Interviewer: The surface in question is on the protein component of ribonuclease P from a Planctomycetaceae bacterium, and it is covered by a 69-residue minibinder.

The target: MTQRFLFRPHQRLRTAADYQLVYDAGFRAGDQTLLVFVRPNGLDWSRLGTSVSRKHGNSVVRHRLKRWIREAFRLQQFDLPVGYDLIVIPRQGNIASQEEVHRALPFVVKRAIKRIPASDQSASSNND

The starting binder: QDYDYAMGLMFYFRARLQGYSLSEKIEYARERIEYYEKNGDSGSEEVQDILSALELLLEILEEEEADQQ

The predicted pose of the binder on its target:
Amino acid sequence: MTQRFLFRPHQRLRTAADYQLVYDAGFRAGDQTLLVFVRPNGLDWSRLGTSVSRKHGNSVVRHRLKRWIREAFRLQQFDLPVGYDLIVIPRQGNIASQEEVHRALPFVVKRAIKRIPASDQSASSNND
Amino acid sequence: QDYDYAMGLMFYFRARLQGYSLSEKIEYARERIEYYEKNGDSGSEEVQDILSALELLLEILEEEEADQQ
Repeated sequence: MTQRFLFRPHQRLRTAADYQLVYDAGFRAGDQTLLVFVRPNGLDWSRLGTSVSRKHGNSVVRHRLKRWIREAFRLQQFDLPVGYDLIVIPRQGNIASQEEVHRALPFVVKRAIKRIPASDQSASSNND
Repeated sequence: QDYDYAMGLMFYFRARLQGYSLSEKIEYARERIEYYEKNGDSGSEEVQDILSALELLLEILEEEEADQQ
């Protein structure tokens, strides 16, 4: 196997409707680096969406932040919980490096998942 | 939260464009971004929130278009 850390199209949160479902569910957590929304998706994999606004900078800066988030997800996918749709939002003005995003992502995701009530987890086909 | 407002506003635009084709939605978002960049008050929080919402929408729609290619 020549590639272990792939980011395939099916691992992307793909539509505005999917973004809306995650946002409306309201399960979220944050730290000084990231804000993360999560929702059980009923799949055998997690999907990543990003939300990066003009408050972070110009298009070059925004593309870089999105790349850092995608790389953090891609490289840590075997350590992240499975079966969730994620929206990852960088905090305004606090991110100096790719390492900060990489370090923050697993902790913030896991905290956001802990906010999901048991009733909503049963809707995702009896995952742990 | 500023991120919460921009996403809510993005969903408002999504609802307004119900029934449009993917290419029509992309074109709408691009035209409205250009309009506000040219004519909007860049110091206005409302204009920046609108731009952020339209740009998020456009990003999602462009990725959706690319996935269909």

What is that surface like?

Designer: The target offers a hydrophobic patch around Tyr19, Tyr23, Phe37 and Ile87, bordered by basic residues such as Arg12, Arg54, Lys55, Arg62 and Arg91. The binder meets it mainly with its opening loop and its first and third helices. All structures and outcomes here are predictions, with no measured affinities behind them.

Interviewer: The first round is L56A. Is this variant predicted to bind the target worse?

Designer: Yes, worse. The binder's Leu56, in the third helix, rests against the target's Ser51. With alanine there is no reliable placement of the binder, perhaps because the shorter side chain leaves a gap. The starting design remains the current lead.

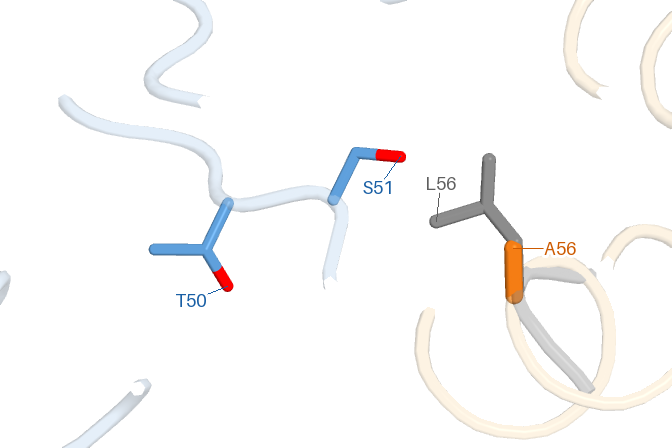
L56A overlaid on the earlier pose near the target's Thr50 and Ser51, with the old side chain gray, the new one orange and target residues blue. Throughout, dashed lines are the polar contacts of just the one model drawn; the discussion ignores those that don't recur across predictions.

Interviewer: In the computational model, do D4Y and Q48M tighten or loosen the complex?

Designer: They tighten it, and both are carried forward. In the binder's opening loop, Asp4 forms a salt bridge with the target's Arg28 and touches Tyr23, whereas Tyr4 spreads across Tyr23, Leu35 and Phe37. In the third helix, Gln48 only grazes the target's Arg54, while Met48 lies along Arg54 and Lys55.

Elsewhere, the binder's Ser52 gains a hydrogen bond to the target's Ser53, and binder residues Tyr3 and Leu56 lose some contact. Burying more nonpolar surface probably helps, though either replacement could be responsible.

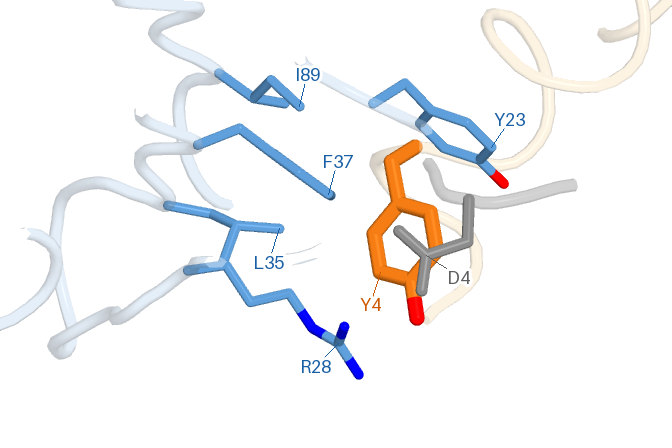
D4Y with the target's Tyr23, Arg28, Leu35, Phe37 and Ile89.

Interviewer: Briefly: D49R with E55D, and predicted binding?

Designer: No real effect, so neither is kept. Both sit in the third helix. Arg49 gives up the salt bridge from Asp49 to the target's Lys55, while Asp55 preserves those from Glu55 to the target's Arg54 and Arg62. The binder's Glu64 also loses its contacts with the target's Thr15 and Ala16. The bridge at 49 looks dispensable, and a shorter acid seems to serve at 55.

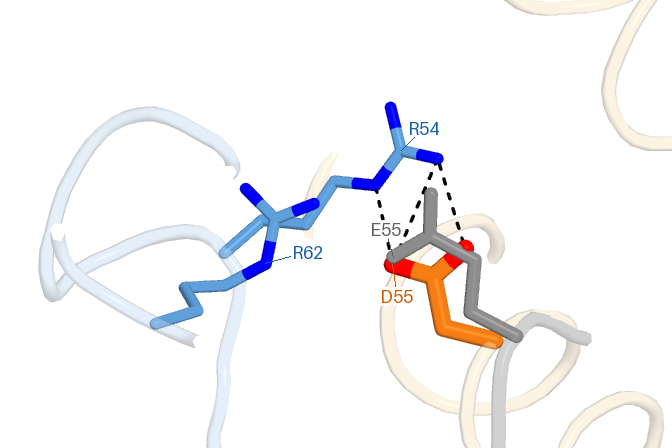
E55D with the target's Arg54 and Arg62.

Interviewer: If we make E37K and I60K, do we expect to lose affinity?

Designer: Yes, predicted affinity falls sharply. The binder's Glu37, in the second helix, pairs with the target's Arg54, and its Ile60, in the third, nestles against Thr15, Ala16 and Tyr19. The variant has no dependable pose. One lysine would face a like charge and the other would bring charge into a largely nonpolar contact, so either could be at fault.

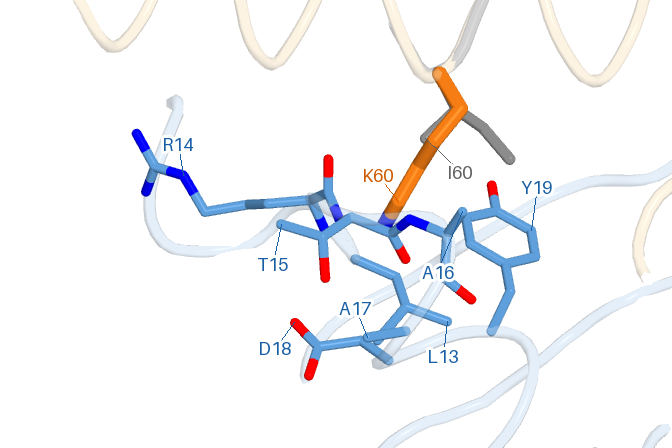
I60K overlaid on the earlier pose, beside the target's stretch from Leu13 to Tyr19.

Interviewer: Does S52D weaken the modelled interaction between binder and target?

Designer: Yes, greatly. The binder's Ser52, in the third helix, hydrogen-bonds to the target's Ser53 and the backbone of Arg54. With aspartate, the model cannot settle on a complex. An acid might seem suited to this basic region, but a spot so close to the backbone probably needs a small, neutral hydroxyl.

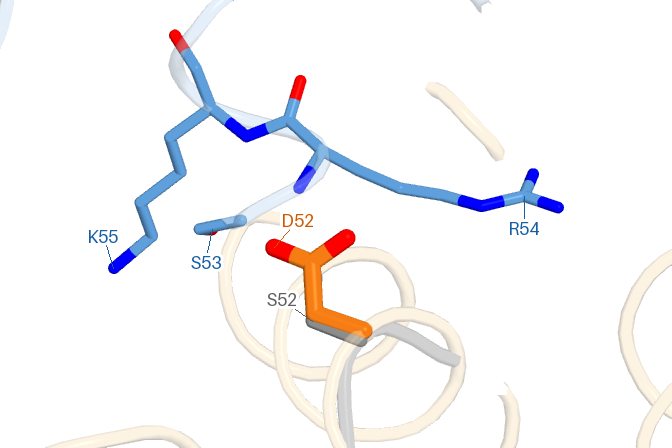
S52D overlaid on the earlier pose, with the target's Ser53, Arg54 and Lys55.

Interviewer: Is a variant with E55Q and I60G predicted to bind worse?

Designer: Yes, far worse, and its position on the target is uncertain. Glutamine removes the charge that the binder's Glu55 offers to the target's Arg54 and Arg62. Glycine removes the side chain that meets the target's Thr15, Ala16 and Tyr19, and may also destabilize the third helix. Their shares of the loss cannot be separated.

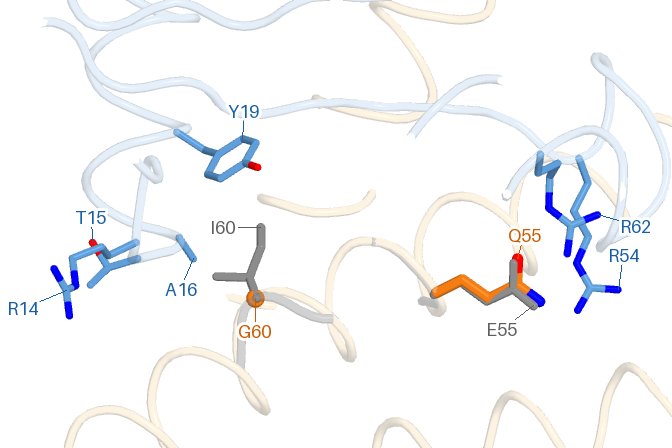
I60G and E55Q overlaid on the earlier pose, with the target's Arg14, Thr15, Ala16, Tyr19, Arg54 and Arg62.

Interviewer: Do E37V and L51M tighten or loosen the computed complex?

Designer: They loosen it severely. Both binder positions attend to the target's Arg54, Glu37 through a salt bridge and Leu51 by leaning on it from the third helix. Valine cannot pair with the charge, and methionine has a different shape from leucine. With no trustworthy pose, it is unclear which matters more.

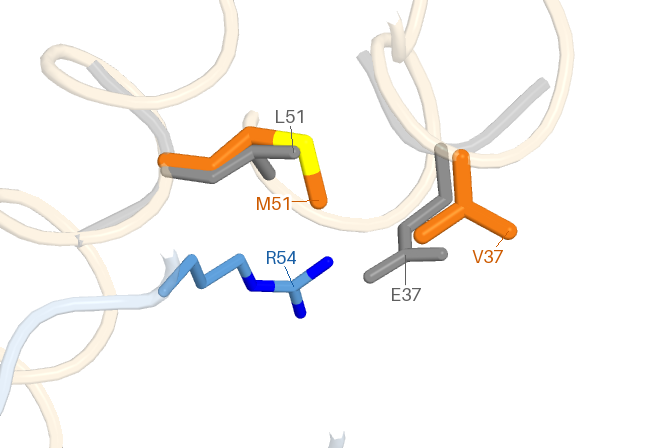
E37V and L51M overlaid on the earlier pose, with the target's Arg54.

Interviewer: Briefly: F11S with L51I, and predicted binding?

Designer: They impair it badly, leaving no convincing pose. The binder's Phe11, in the first helix, sits against the target's Tyr19, Gln20 and Tyr23, a surface serine is too small to cover. Isoleucine at 51 moves the branch point toward the backbone, which may spoil the fit against the target's Arg54.

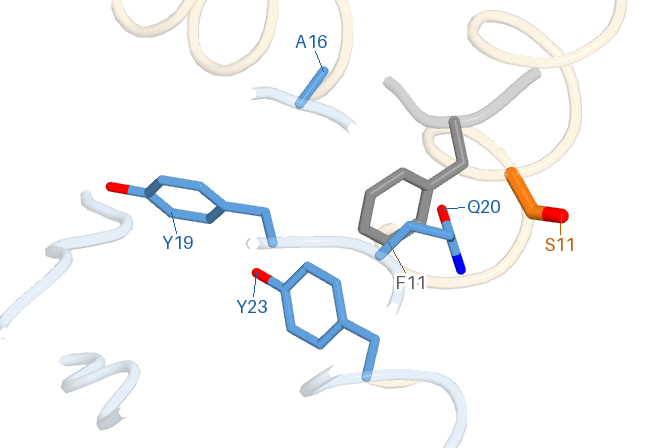
F11S with the target's Ala16, Tyr19, Gln20 and Tyr23.

Interviewer: If we make F11S alone, do we lose affinity in the model?

Designer: Yes, modelled affinity falls, though less than with the pair. Again the binder cannot be placed with confidence. This isolates the value of Phe11, presumably its ring lying among the target's tyrosines, and suggests that L51I carries a cost of its own.

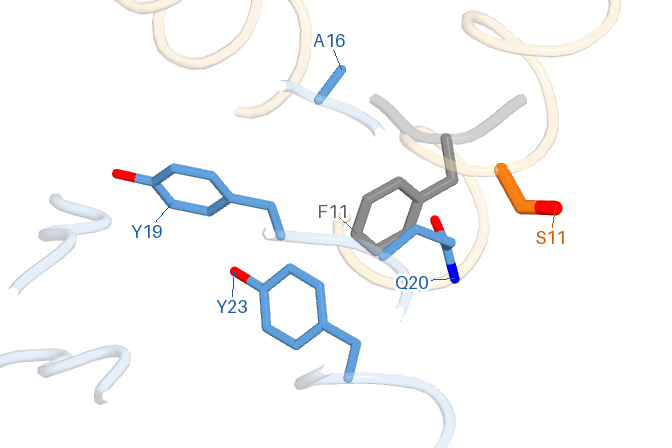
F11S as a single replacement, with the target's Ala16, Tyr19, Gln20 and Tyr23.

Interviewer: Do G8I and E65Q weaken the predicted interaction?

Designer: No, it tightens, and both join the current lead. In the binder's first helix, Gly8 hardly reaches the target's Tyr23, whereas Ile8 presses against it. Position 65, in the third helix, has no lasting contact either way. The binder's Tyr4 also gains a hydrogen bond to the target's Arg28, and its Met10 meets Tyr19, while its Glu64 loses a bond to the Ala16 backbone. Filling the space beside Tyr23 is the likelier cause, but no variant isolates it.

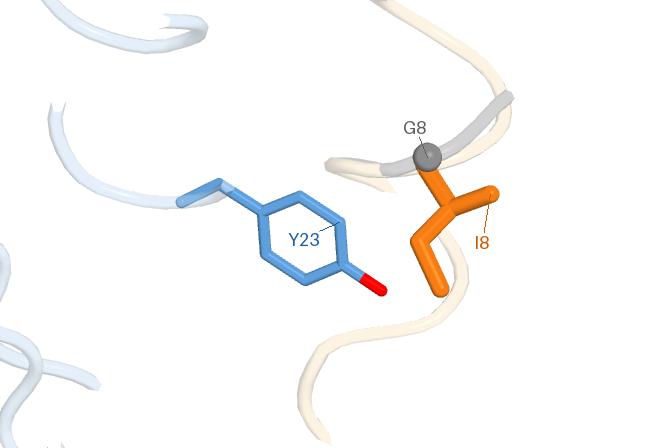
G8I with the target's Tyr23.

Interviewer: Is the Y3E variant expected to bind worse?

Designer: No, better, and it becomes the current lead. In the binder's opening loop, Tyr3 lies against the target's Arg91 and Gln92. Glu3 stays against Arg91 and adds a salt bridge to it, so complementary charge appears to be worth more here than an aromatic ring.

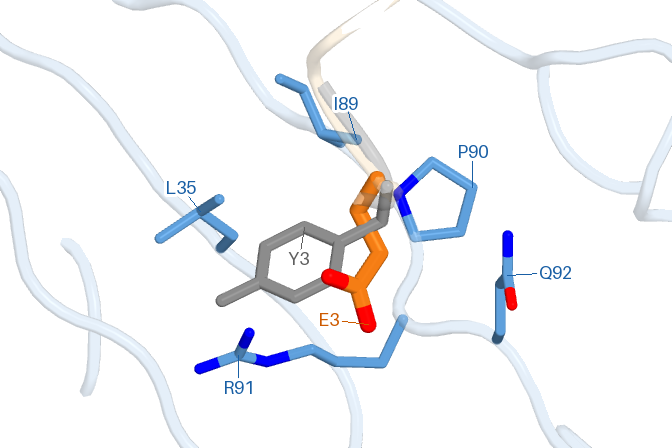
Y3E with the target's Leu35, Ile89, Pro90, Arg91 and Gln92.

Interviewer: In the model, do E55L and L56Y tighten or loosen the complex?

Designer: They loosen it drastically, and no clear pose emerges. Leucine at binder position 55 cannot form the salt bridges to the target's Arg54 and Arg62. Tyrosine may be too bulky for the place Leu56 holds in the current lead, beside the target's Ser51. Either could account for the result.

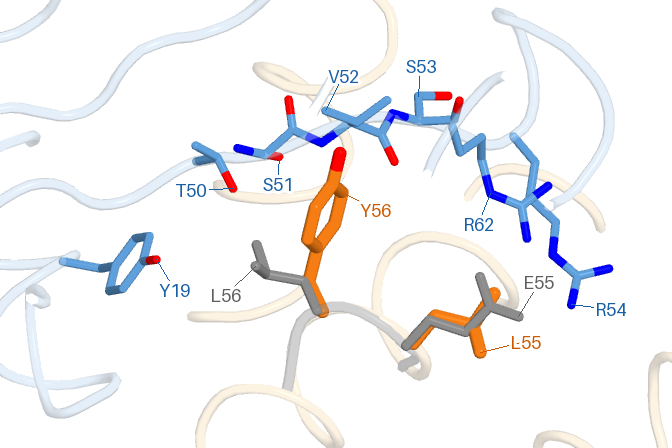
E55L and L56Y overlaid on the earlier pose, with the target's Tyr19, Thr50 through Arg54, and Arg62.

Interviewer: Briefly: R14A with S42V, and predicted binding?

Designer: They improve it, and both are kept. The binder's Arg14, in the first helix, touches the target's Ala16 and Ala17 and hydrogen-bonds to Gln20, while Ala14 merely brushes Ala16. Loop position 42 makes no stable contact before or after, and the binder's Ile60 loses touch with Ala16. The contacts don't explain the gain, though shedding a positive charge near a basic target might help.

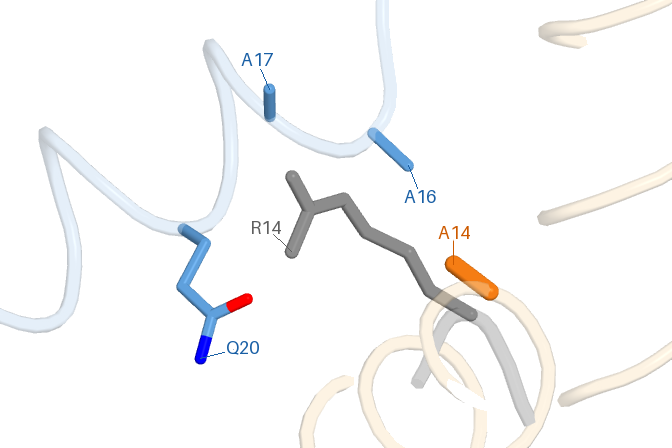
R14A with the target's Ala16, Ala17 and Gln20.

Interviewer: If we make L51Q, does the model have us losing affinity?

Designer: Yes, computed affinity falls. Like leucine, the binder's Gln51 rests on the target's Arg54, and it even adds a hydrogen bond. That bond may not repay the cost of shielding a polar group from water. Since variants with methionine or isoleucine here also fare worse, leucine's particular shape may matter too.

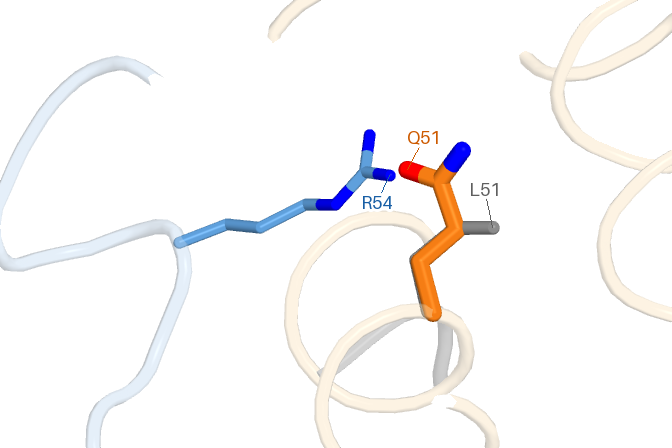
L51Q with the target's Arg54.

Interviewer: Do Y20R and D67E weaken the modelled interaction?

Designer: No, it is essentially unaffected, and the current lead stands. Binder position 20, in a loop, has no persistent contact with either side chain. At the end of the third helix, Asp67 bridges to the target's Arg12 and Arg14. Glu67 keeps the Arg14 bridge and trades the other for contact with Pro9, apparently an even exchange.

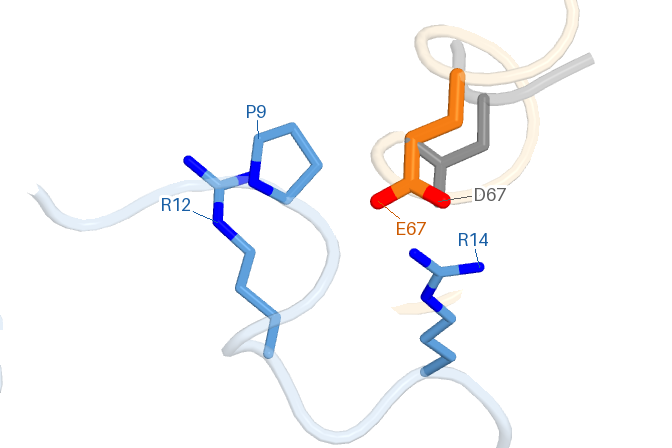
D67E with the target's Pro9, Arg12 and Arg14.

Interviewer: Is a variant with D2P and E37Q predicted to bind worse?

Designer: No, about equally, and it is not adopted. In the binder's opening loop, Asp2 only skims the target's Lys55 and Gln92, and Pro2 makes no regular contact. Gln37 loses the salt bridge to the target's Arg54 and scarcely reaches it. That bridge therefore seems optional, so its loss alone is unlikely to explain the rounds with lysine or valine at 37.

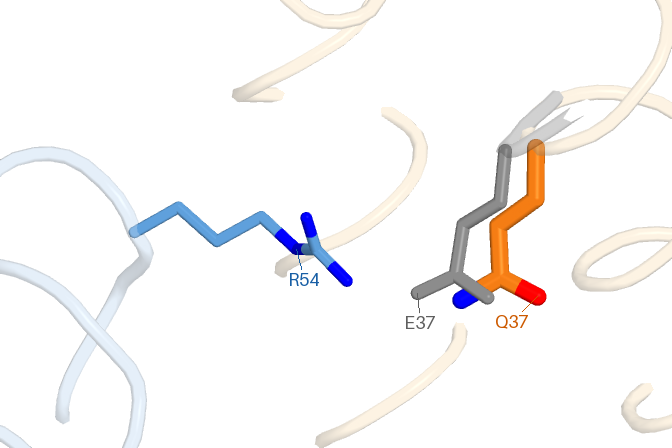
E37Q with the target's Arg54.

Interviewer: Do M48E and E63M tighten or loosen the computed complex?

Designer: Neither; it is about the same, and both are set aside. In the third helix, Glu48 gains a salt bridge to the target's Arg54 but lacks methionine's contact with Lys55. Met63 still touches the target's Arg12 but loses the bridge Glu63 makes. Elsewhere, the binder's Asp67 moves against the target's Arg14, and its Glu45 no longer rests on Lys55. The gains and losses may simply cancel.

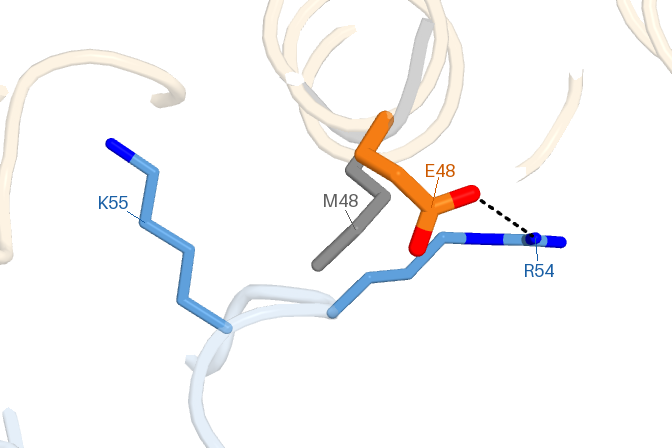
M48E with the target's Arg54 and Lys55.

Interviewer: Which design comes out best overall?

Designer: The one carrying Y3E, D4Y, G8I, R14A, S42V, Q48M and E65Q. It is predicted to bind far better than the starting design, with a confidently modelled interface.

Its sequence: QDEYYAMILMFYFAARLQGYSLSEKIEYARERIEYYEKNGDVGSEEVMDILSALELLLEILEEEQADQQ

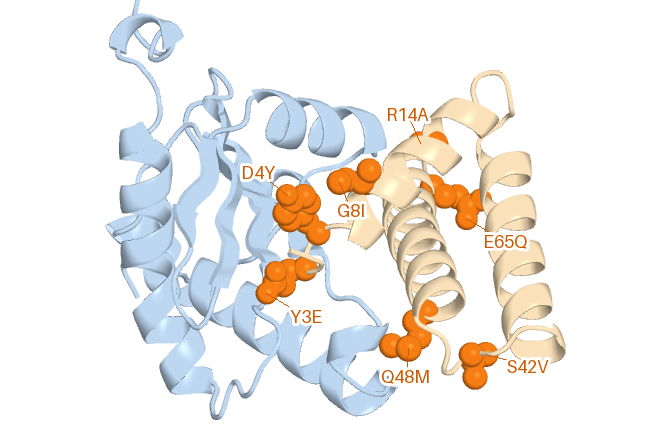
The whole final complex, with the target pale blue, the binder pale orange and side chains that differ from the start shown as orange spheres.

Interviewer: What does this target want from a binder?

Designer: The predictions favor nonpolar cover over the target's Tyr19, Tyr23 and nearby strands, supplied by the binder's Tyr4, Met7, Ile8, Met10, Phe11, Leu56 and Ile60. Around the target's Ser53 and Arg54, they favor leucine at binder position 51 and a small, neutral serine at 52. Single replacements give the clearest support for Phe11, Leu51, Ser52 and Leu56.

Along the basic border, they favor glutamate at binder position 3, facing the target's Arg91, and probably an acid at 55, facing Arg54 and Arg62. The salt bridges from binder positions 37, 49, 63 and 67 look more negotiable. What the predictions discourage is shrinking the hydrophobic side chains at 11 and 56, making 51 polar or putting an acid at 52, and, on evidence from paired replacements only, neutralizing 55 or giving up isoleucine at 60.